Researcher: An arginine on a target helix, with several binder residues gathered around it, stands out at this site on the bacterial molybdopterin synthase catalytic subunit.

The target sequence is: MTEAALDLGELLRAVQSPEHGGIACFLGTVRNHHGGREVLRLEYSAYGPMVEAECARIVAEAEARWQVAVALRHRIGRLEIGDTAVAVVAASAHRDEAFVACRHVIEELKRRVPIWKREVFADGTVEWVGSGSAGQLDSGSTGQRDSEFHVTGALGGTSR

The starting 63-residue minibinder is: MEGYMAVFKDDNELWLGAANESDNEEDVVEFYEENGYVVLPDKLTVEEFAEAAEKLRKELLGN

Predicted structure:
Amino acid sequence: MTEAALDLGELLRAVQSPEHGGIACFLGTVRNHHGGREVLRLEYSAYGPMVEAECARIVAEAEARWQVAVALRHRIGRLEIGDTAVAVVAASAHRDEAFVACRHVIEELKRRVPIWKREVFADGTVEWVGSGSAGQLDSGSTGQRDSEFHVTGALGGTSR
Amino acid sequence: MEGYMAVFKDDNELWLGAANESDNEEDVVEFYEENGYVVLPDKLTVEEFAEAAEKLRKELLGN
Repeated sequence: MTEAALDLGELLRAVQSPEHGGIACFLGTVRNHHGGREVLRLEYSAYGPMVEAECARIVAEAEARWQVAVALRHRIGRLEIGDTAVAVVAASAHRDEAFVACRHVIEELKRRVPIWKREVFADGTVEWVGSGSAGQLDSGSTGQRDSEFHVTGALGGTSR
Repeated sequence: MEGYMAVFKDDNELWLGAANESDNEEDVVEFYEENGYVVLPDKLTVEEFAEAAEKLRKELLGN
């Protein structure tokens, strides 16, 4: 977790090796809308030590399962529309494992890591939205993507 | 590594990939396209990938 702007180049350098022939990357940004309403800005917050420990476990699980190198960073604090909030980079000998691992890491982060956001809407309302840990706390989710996650060489981001 | 960059955008999420694991570039391009990615025309180094990814993020996701 960091308050600083995310540096994709730093993450890529952290996972690079001469042995790697495949890279997958996920960037999540601050949306300008939520539940049909315009979002002006948001603030992320998280309980630091527990969040970092859980992120580290998620990364280690993926690295062991698929023989990949993974770097994960999530931003906290105040963000503007279009700012990168989260980045996941996976690198491996072959592209299939990188893509599967990258998708797994971001899905587990959303499911397991308690990150809260405070959204400021154009209509003047302010809402807190929790994500991660046991229940879905997200409001206004626009669909389910879990059924799209397969280990058959498929890439992330296919049709929903 | 030097490889083709592939892009998939879903609302505020950007998925990117690059690969040079095959001697046959057509296999790499086919792999991405079968999975709904758009393959960009230029081959990129890792350094160029990072720059292109940030440029695409700004262009596609609005900053």

Modeller: That arginine is R95. Nearby, the binder's second strand pairs with a target strand through backbone hydrogen bonds to I23, C25, L27 and T29. Every structure and effect on binding described here comes from computation rather than experiment.

Researcher: Binder L14 pairs with the backbone of target L27 and rests against that residue. Is L14->M beneficial, detrimental or neutral?

Modeller: Detrimental, by prediction, so the start remains the running best. The variant cannot be placed reliably on the target. Flexible methionine may fit beside L27 less well than leucine does.

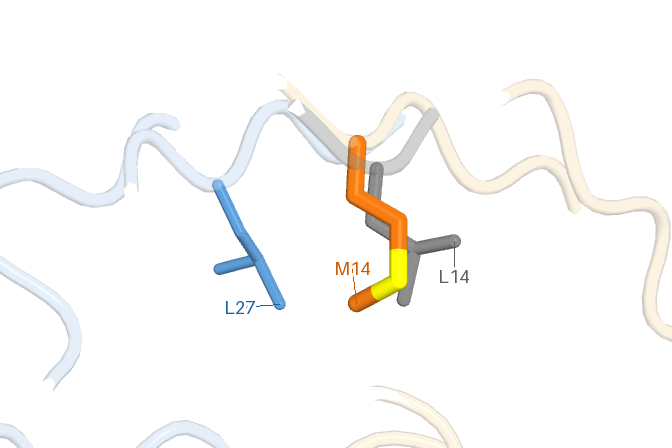
L14->M beside target L27, with the old side chain gray, the new one orange and target residues blue. Each close-up shows one of several predicted models, with close polar atoms joined by dashes; a bond that most other predictions lack is treated as absent in the text.

Researcher: Binder L16 makes the same kinds of contact with target C25. Does L16->D improve affinity?

Modeller: No, predicted affinity drops sharply, and leucine stays. The bound arrangement is uncertain, but burying a charge in place of a hydrophobic side chain is probably costly, and aspartate suits strands poorly.

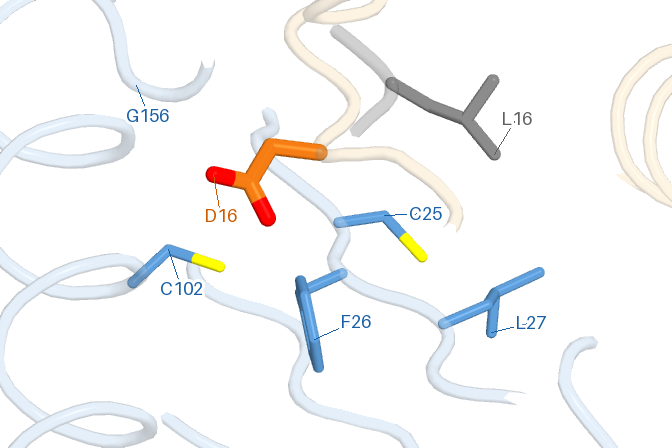
L16->D laid onto the earlier design's pose, with target C25, F26, L27, C102 and G156.

Researcher: In the binder's loops, M1 lies against target G21 and I23, and D11 forms a salt bridge with target R31. Your verdict on M1->G with D11->G: tighter, looser or the same?

Modeller: About the same in the model, and neither is kept. Both glycines lack steady target contacts, which suggests that the original interactions contribute little.

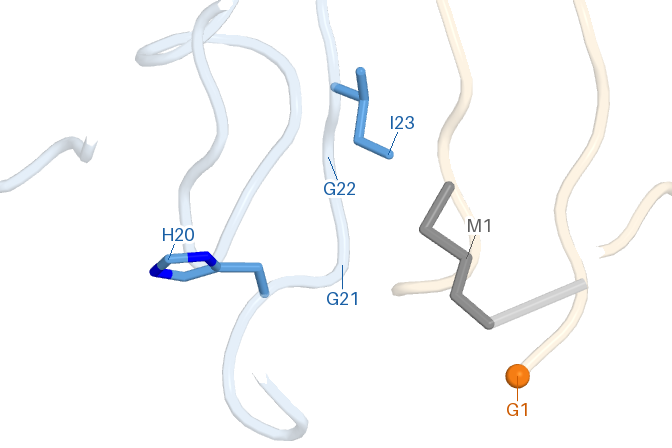
M1->G with target H20, G21, G22 and I23.

Researcher: E54, in the binder's second helix, has no lasting contact with the target. Does E54->I reduce affinity?

Modeller: Yes, computed affinity falls a long way, so the mutation is dropped. No dependable placement emerges, and the contacts don't explain the loss.

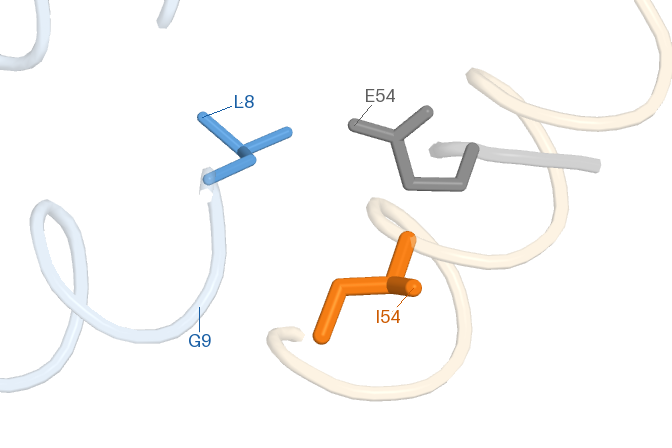
E54->I with target L8 and G9.

Researcher: Is a small polar residue at the same position, E54->S, likely to strengthen binding?

Modeller: No, it is predicted to weaken it, though less than isoleucine, and E54 stays. The pose is again uncertain. Glutamate may support the binder's own helix or charge balance in a way neither replacement does.

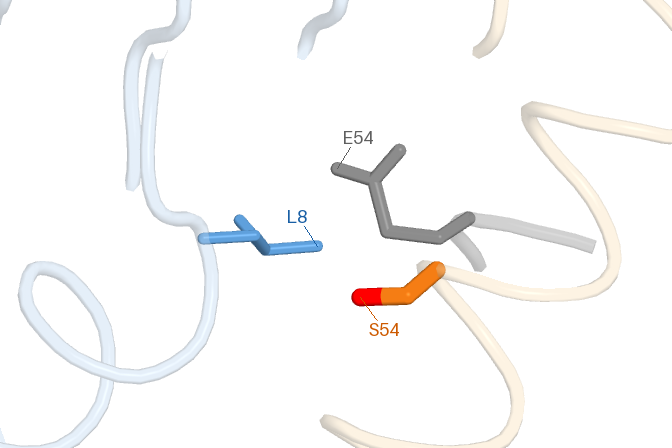
E54->S with target L8.

Researcher: F31, in the binder's first helix, leans on target R95, while A50, in the second, grazes target L8, G9 and L12. How would you label F31->W with A50->H: beneficial, detrimental or neutral?

Modeller: Detrimental in the prediction, and both are discarded. There is no trustworthy pose to inspect. Either larger side chain could crowd the interface, but this round cannot separate them.

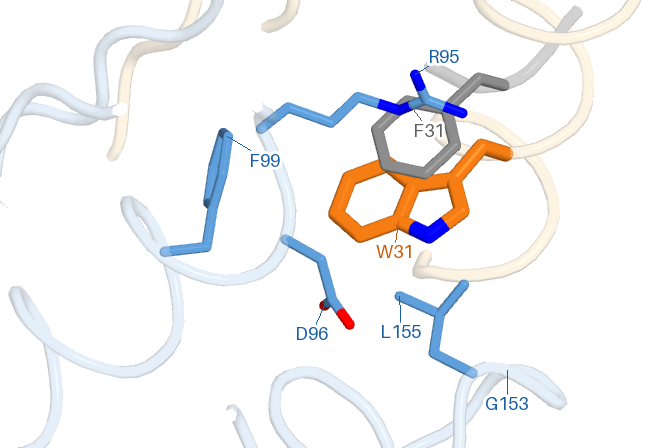
F31->W with target R95, D96, F99, G153 and L155.

Researcher: L61, late in the binder's second helix, sits against target T29. Does L61->F improve affinity?

Modeller: Yes, modelled affinity improves, and this becomes the running best. F61 still meets T29, and its broad ring may cover that part of the strand better. Elsewhere, binder E21 gains a backbone hydrogen bond with target G21.

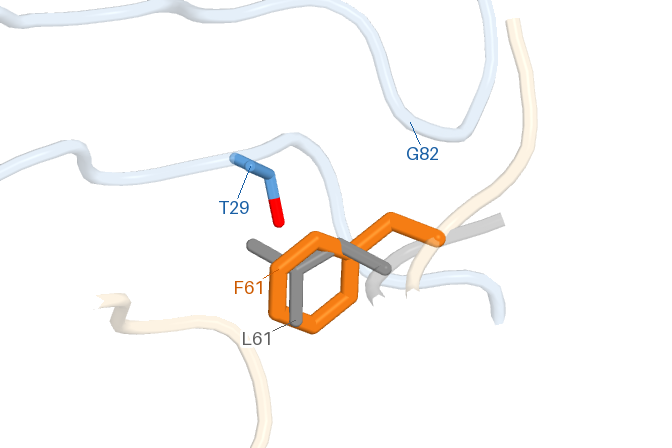
L61->F with target T29 and G82.

Researcher: With F61 in place, return to binder L14, the strand partner of target L27. Is binding tighter, looser or the same with L14->Y?

Modeller: Much looser, as computed, so leucine remains. The new contacts cannot be read with confidence. Since methionine also loses, I infer that this position prefers leucine's shape, and that a bulky ring with a hydroxyl fits particularly poorly.

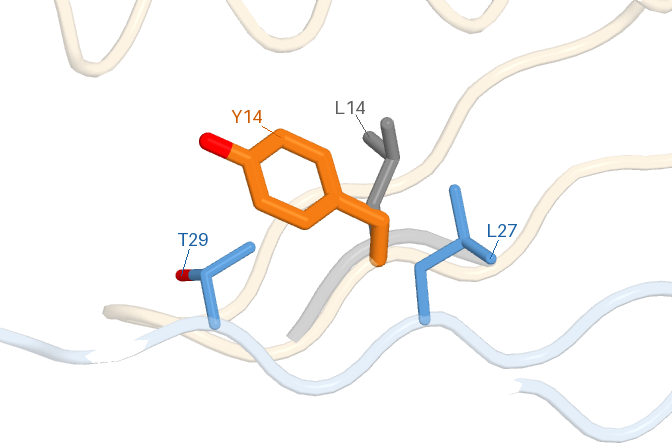
L14->Y with target L27 and T29.

Researcher: E47, in the binder's second helix, forms a salt bridge with target R13. Does E47->Q reduce affinity?

Modeller: No, predicted affinity seems steady, and the running best is unchanged. Neutral glutamine holds no stable target contact, so the bridge is probably worth little, as is common for charge pairs exposed to water.

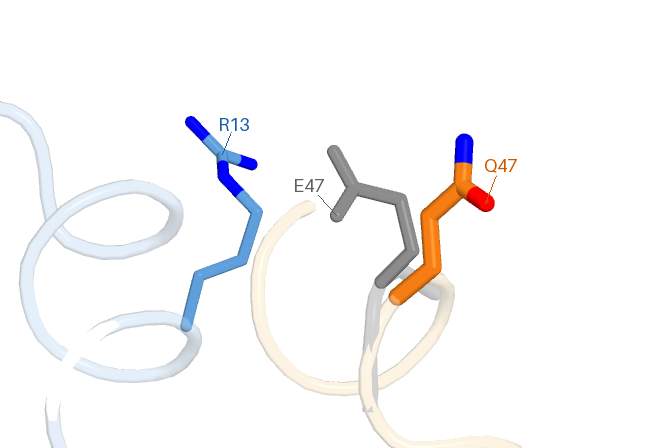
E47->Q with target R13.

Researcher: A18, on the binder's pairing strand, bonds to the backbone of target I23, and V28, in its first helix, just brushes target R95. Is A18->L with V28->I likely to strengthen binding?

Modeller: Yes, the predictions say so, and both join the running best. L18 keeps the backbone bond and adds hydrophobic packing against I23, while I28 still only brushes R95. That makes L18 the plausible contributor, though neither mutation is tested alone.

Other contacts shift too. The backbone of binder D27 now bonds to R95, binder Y32 moves from target F99 to R95, and binder N35 meets F99. Binder E21 loses its contacts with target G21.

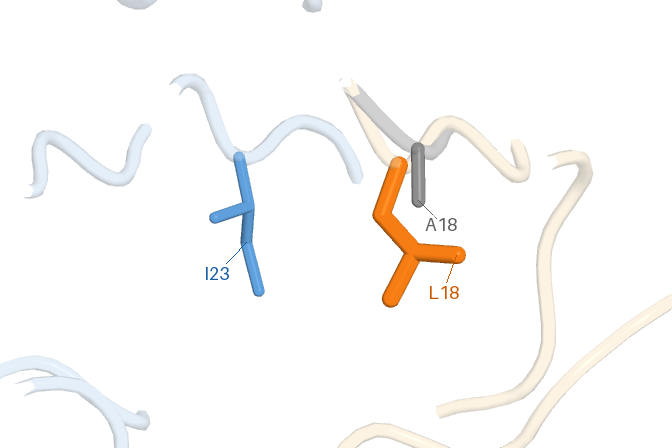
A18->L with target I23.

Researcher: Next along the binder strand, A19 rests against target R95. Would you call A19->G beneficial, detrimental or neutral?

Modeller: Detrimental, according to the model, so alanine stays. Glycine only skims target G21 and G22. Binder D27 loses its bond to R95, and binder F31 leaves target R95 and D96, although binder Y32 regains target F99. The methyl group probably helps seat R95, and glycine may also loosen the strand.

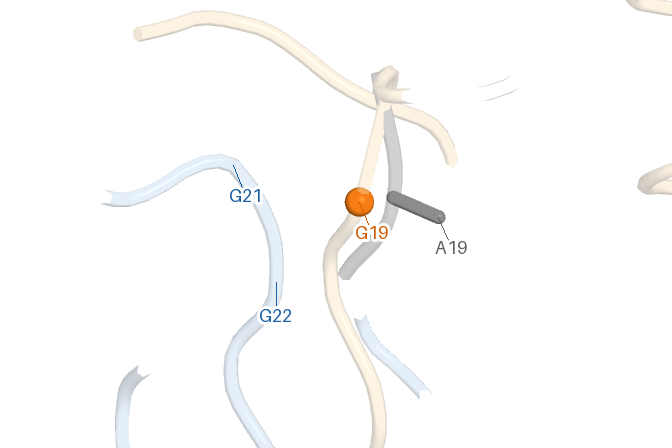
A19->G with target G21 and G22, the old binder laid onto the new pose.

Researcher: In the running best, binder E47 now makes only glancing contact with target Q16. Does E47->H improve affinity?

Modeller: No, computed affinity holds steady, and the mutation is not kept. Histidine finds no persistent partner on the target. Together with glutamine, it suggests a tolerant position at the edge of the interface.

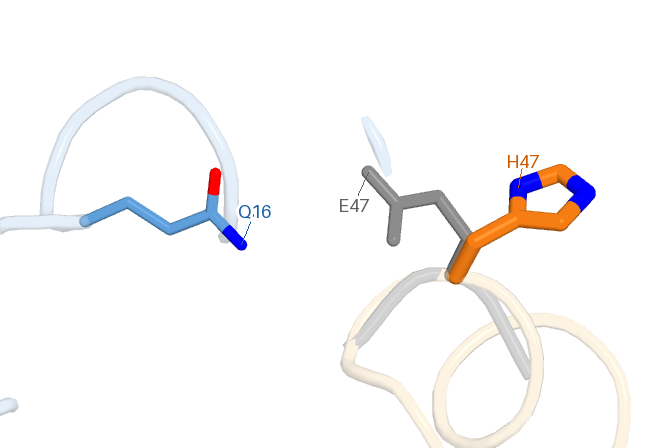
E47->H with target Q16.

Researcher: D27, in the binder's first helix, bonds through its backbone to target R95, and binder E54 now lightly touches target L6 and L8. What is the verdict on D27->L with E54->S: tighter, looser or the same?

Modeller: Looser, by prediction, and neither goes forward. Binder L27 merely grazes R95, and binder Y32 loses its contact there. Binder N63 gains contacts with target G82 and D83, apparently too little to compensate. A weaker hold on R95 could matter, but E54->S alone is unfavorable in an earlier round, so D27->L cannot be singled out.

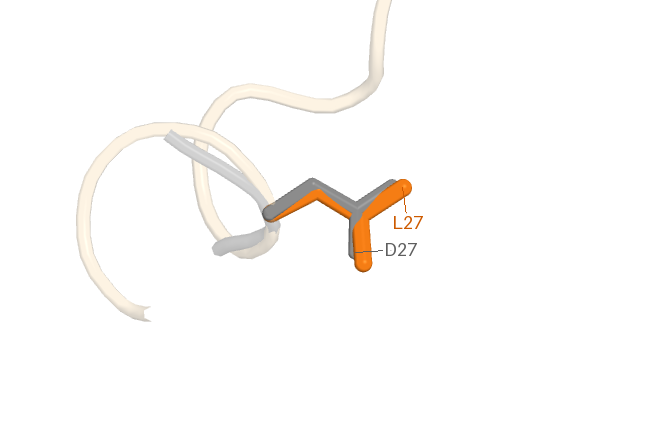
D27->L, the old binder laid onto the new pose, with no target residue near enough to draw.

Researcher: Binder D11 has its loop salt bridge to target R31. Does D11->Y reduce affinity?

Modeller: No, modelled affinity seems about level, and the running best stands. Tyrosine makes no consistent target contact, while binder E21 picks up target G21 and binder N63 bonds to target D83. As in the glycine round, the bridge looks dispensable.

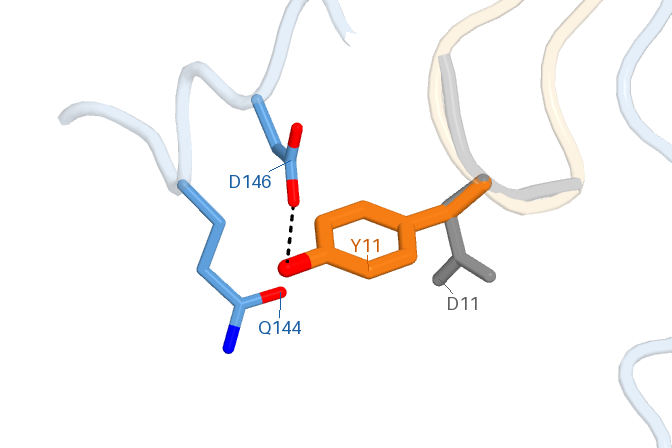
D11->Y with target Q144 and D146, the old binder laid onto the new pose.

Researcher: Binder E21, in the loop after the pairing strand, lies against target H94 and R95, with a hydrogen bond to the arginine's backbone and a salt bridge to its side chain. Is E21->D likely to strengthen binding?

Modeller: Yes, stronger binding is expected, and this becomes the running best. Aspartate keeps all those interactions and adds packing and a backbone-to-backbone hydrogen bond with target G21. The shorter side chain probably draws the loop closer while still offering its charge to R95.

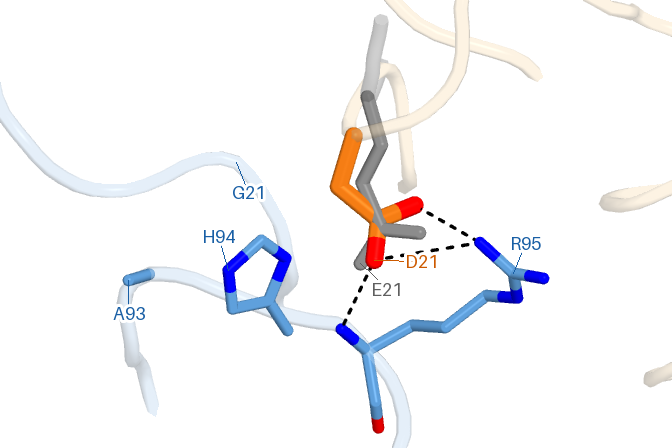
Binder E21->D with target G21, A93, H94 and R95.

Researcher: Binder I28, in the first helix, has only marginal contact with target R95. Choose a label for I28->R: beneficial, detrimental or neutral.

Modeller: Strongly detrimental in the prediction, so isoleucine stays. The new arginine also hardly reaches R95, and binder L16 gains contact with target L27, so the contacts don't account for the drop. Repulsion between the arginines or disturbed packing within the binder could be responsible.

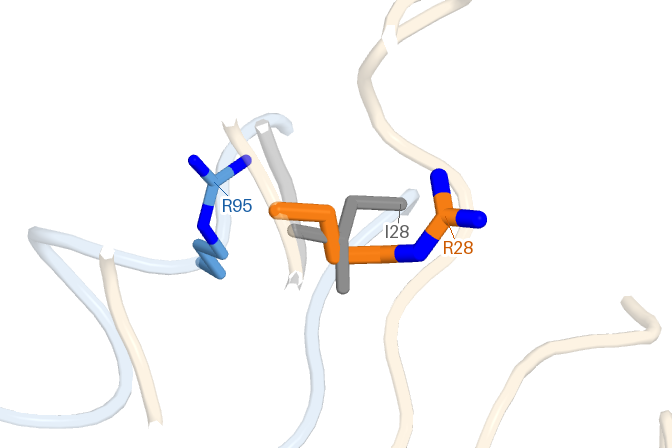
I28->R with target R95, the old binder laid onto the new pose.

Researcher: Which design ranks highest overall?

Modeller: The one carrying L61->F, A18->L, V28->I and E21->D. Its predicted binding is far better than the start's, and its interface is modelled with confidence.

Its sequence is: MEGYMAVFKDDNELWLGLANDSDNEEDIVEFYEENGYVVLPDKLTVEEFAEAAEKLRKELFGN

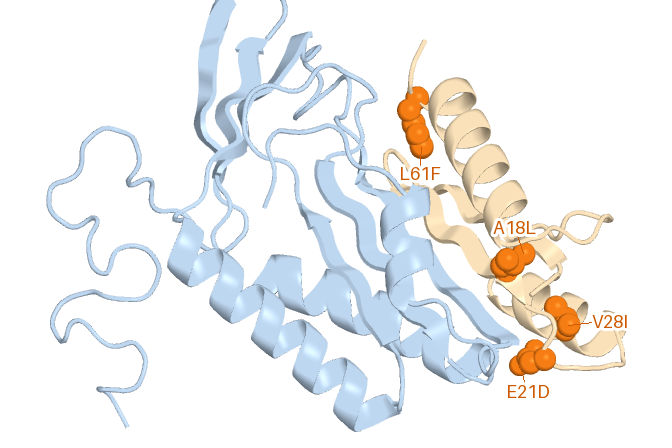
The whole final complex, with the target pale blue, the binder pale orange and the side chains that differ from the start as orange spheres.

Researcher: What does this target want from a binder?

Modeller: The predictions favor backbone pairing from binder N12 to D21, running along the target from T29 to G21, with leucines at binder positions 14, 16 and 18 against target L27, C25 and I23. Around target R95, they favor alanine at binder position 19 and a short acidic side chain at 21, with F31 alongside and a hydrophobic residue at 28. At target T29, phenylalanine is preferred to leucine at binder position 61.

Other contacts are modelled but never varied. Binder W15 lies against target F26, C102, R103 and I106, binder E13 pairs with target K110, binder F49 covers target L12 and C25, and binder R57 bonds to target G82 and T84.

On the binder, positions 11 and 47 tolerate the replacements tried, while E54 is best retained despite its scant contact. The predictions disfavor methionine or tyrosine at 14, aspartate at 16, glycine at 19, arginine at 28, and enlarging 31 and 50 together.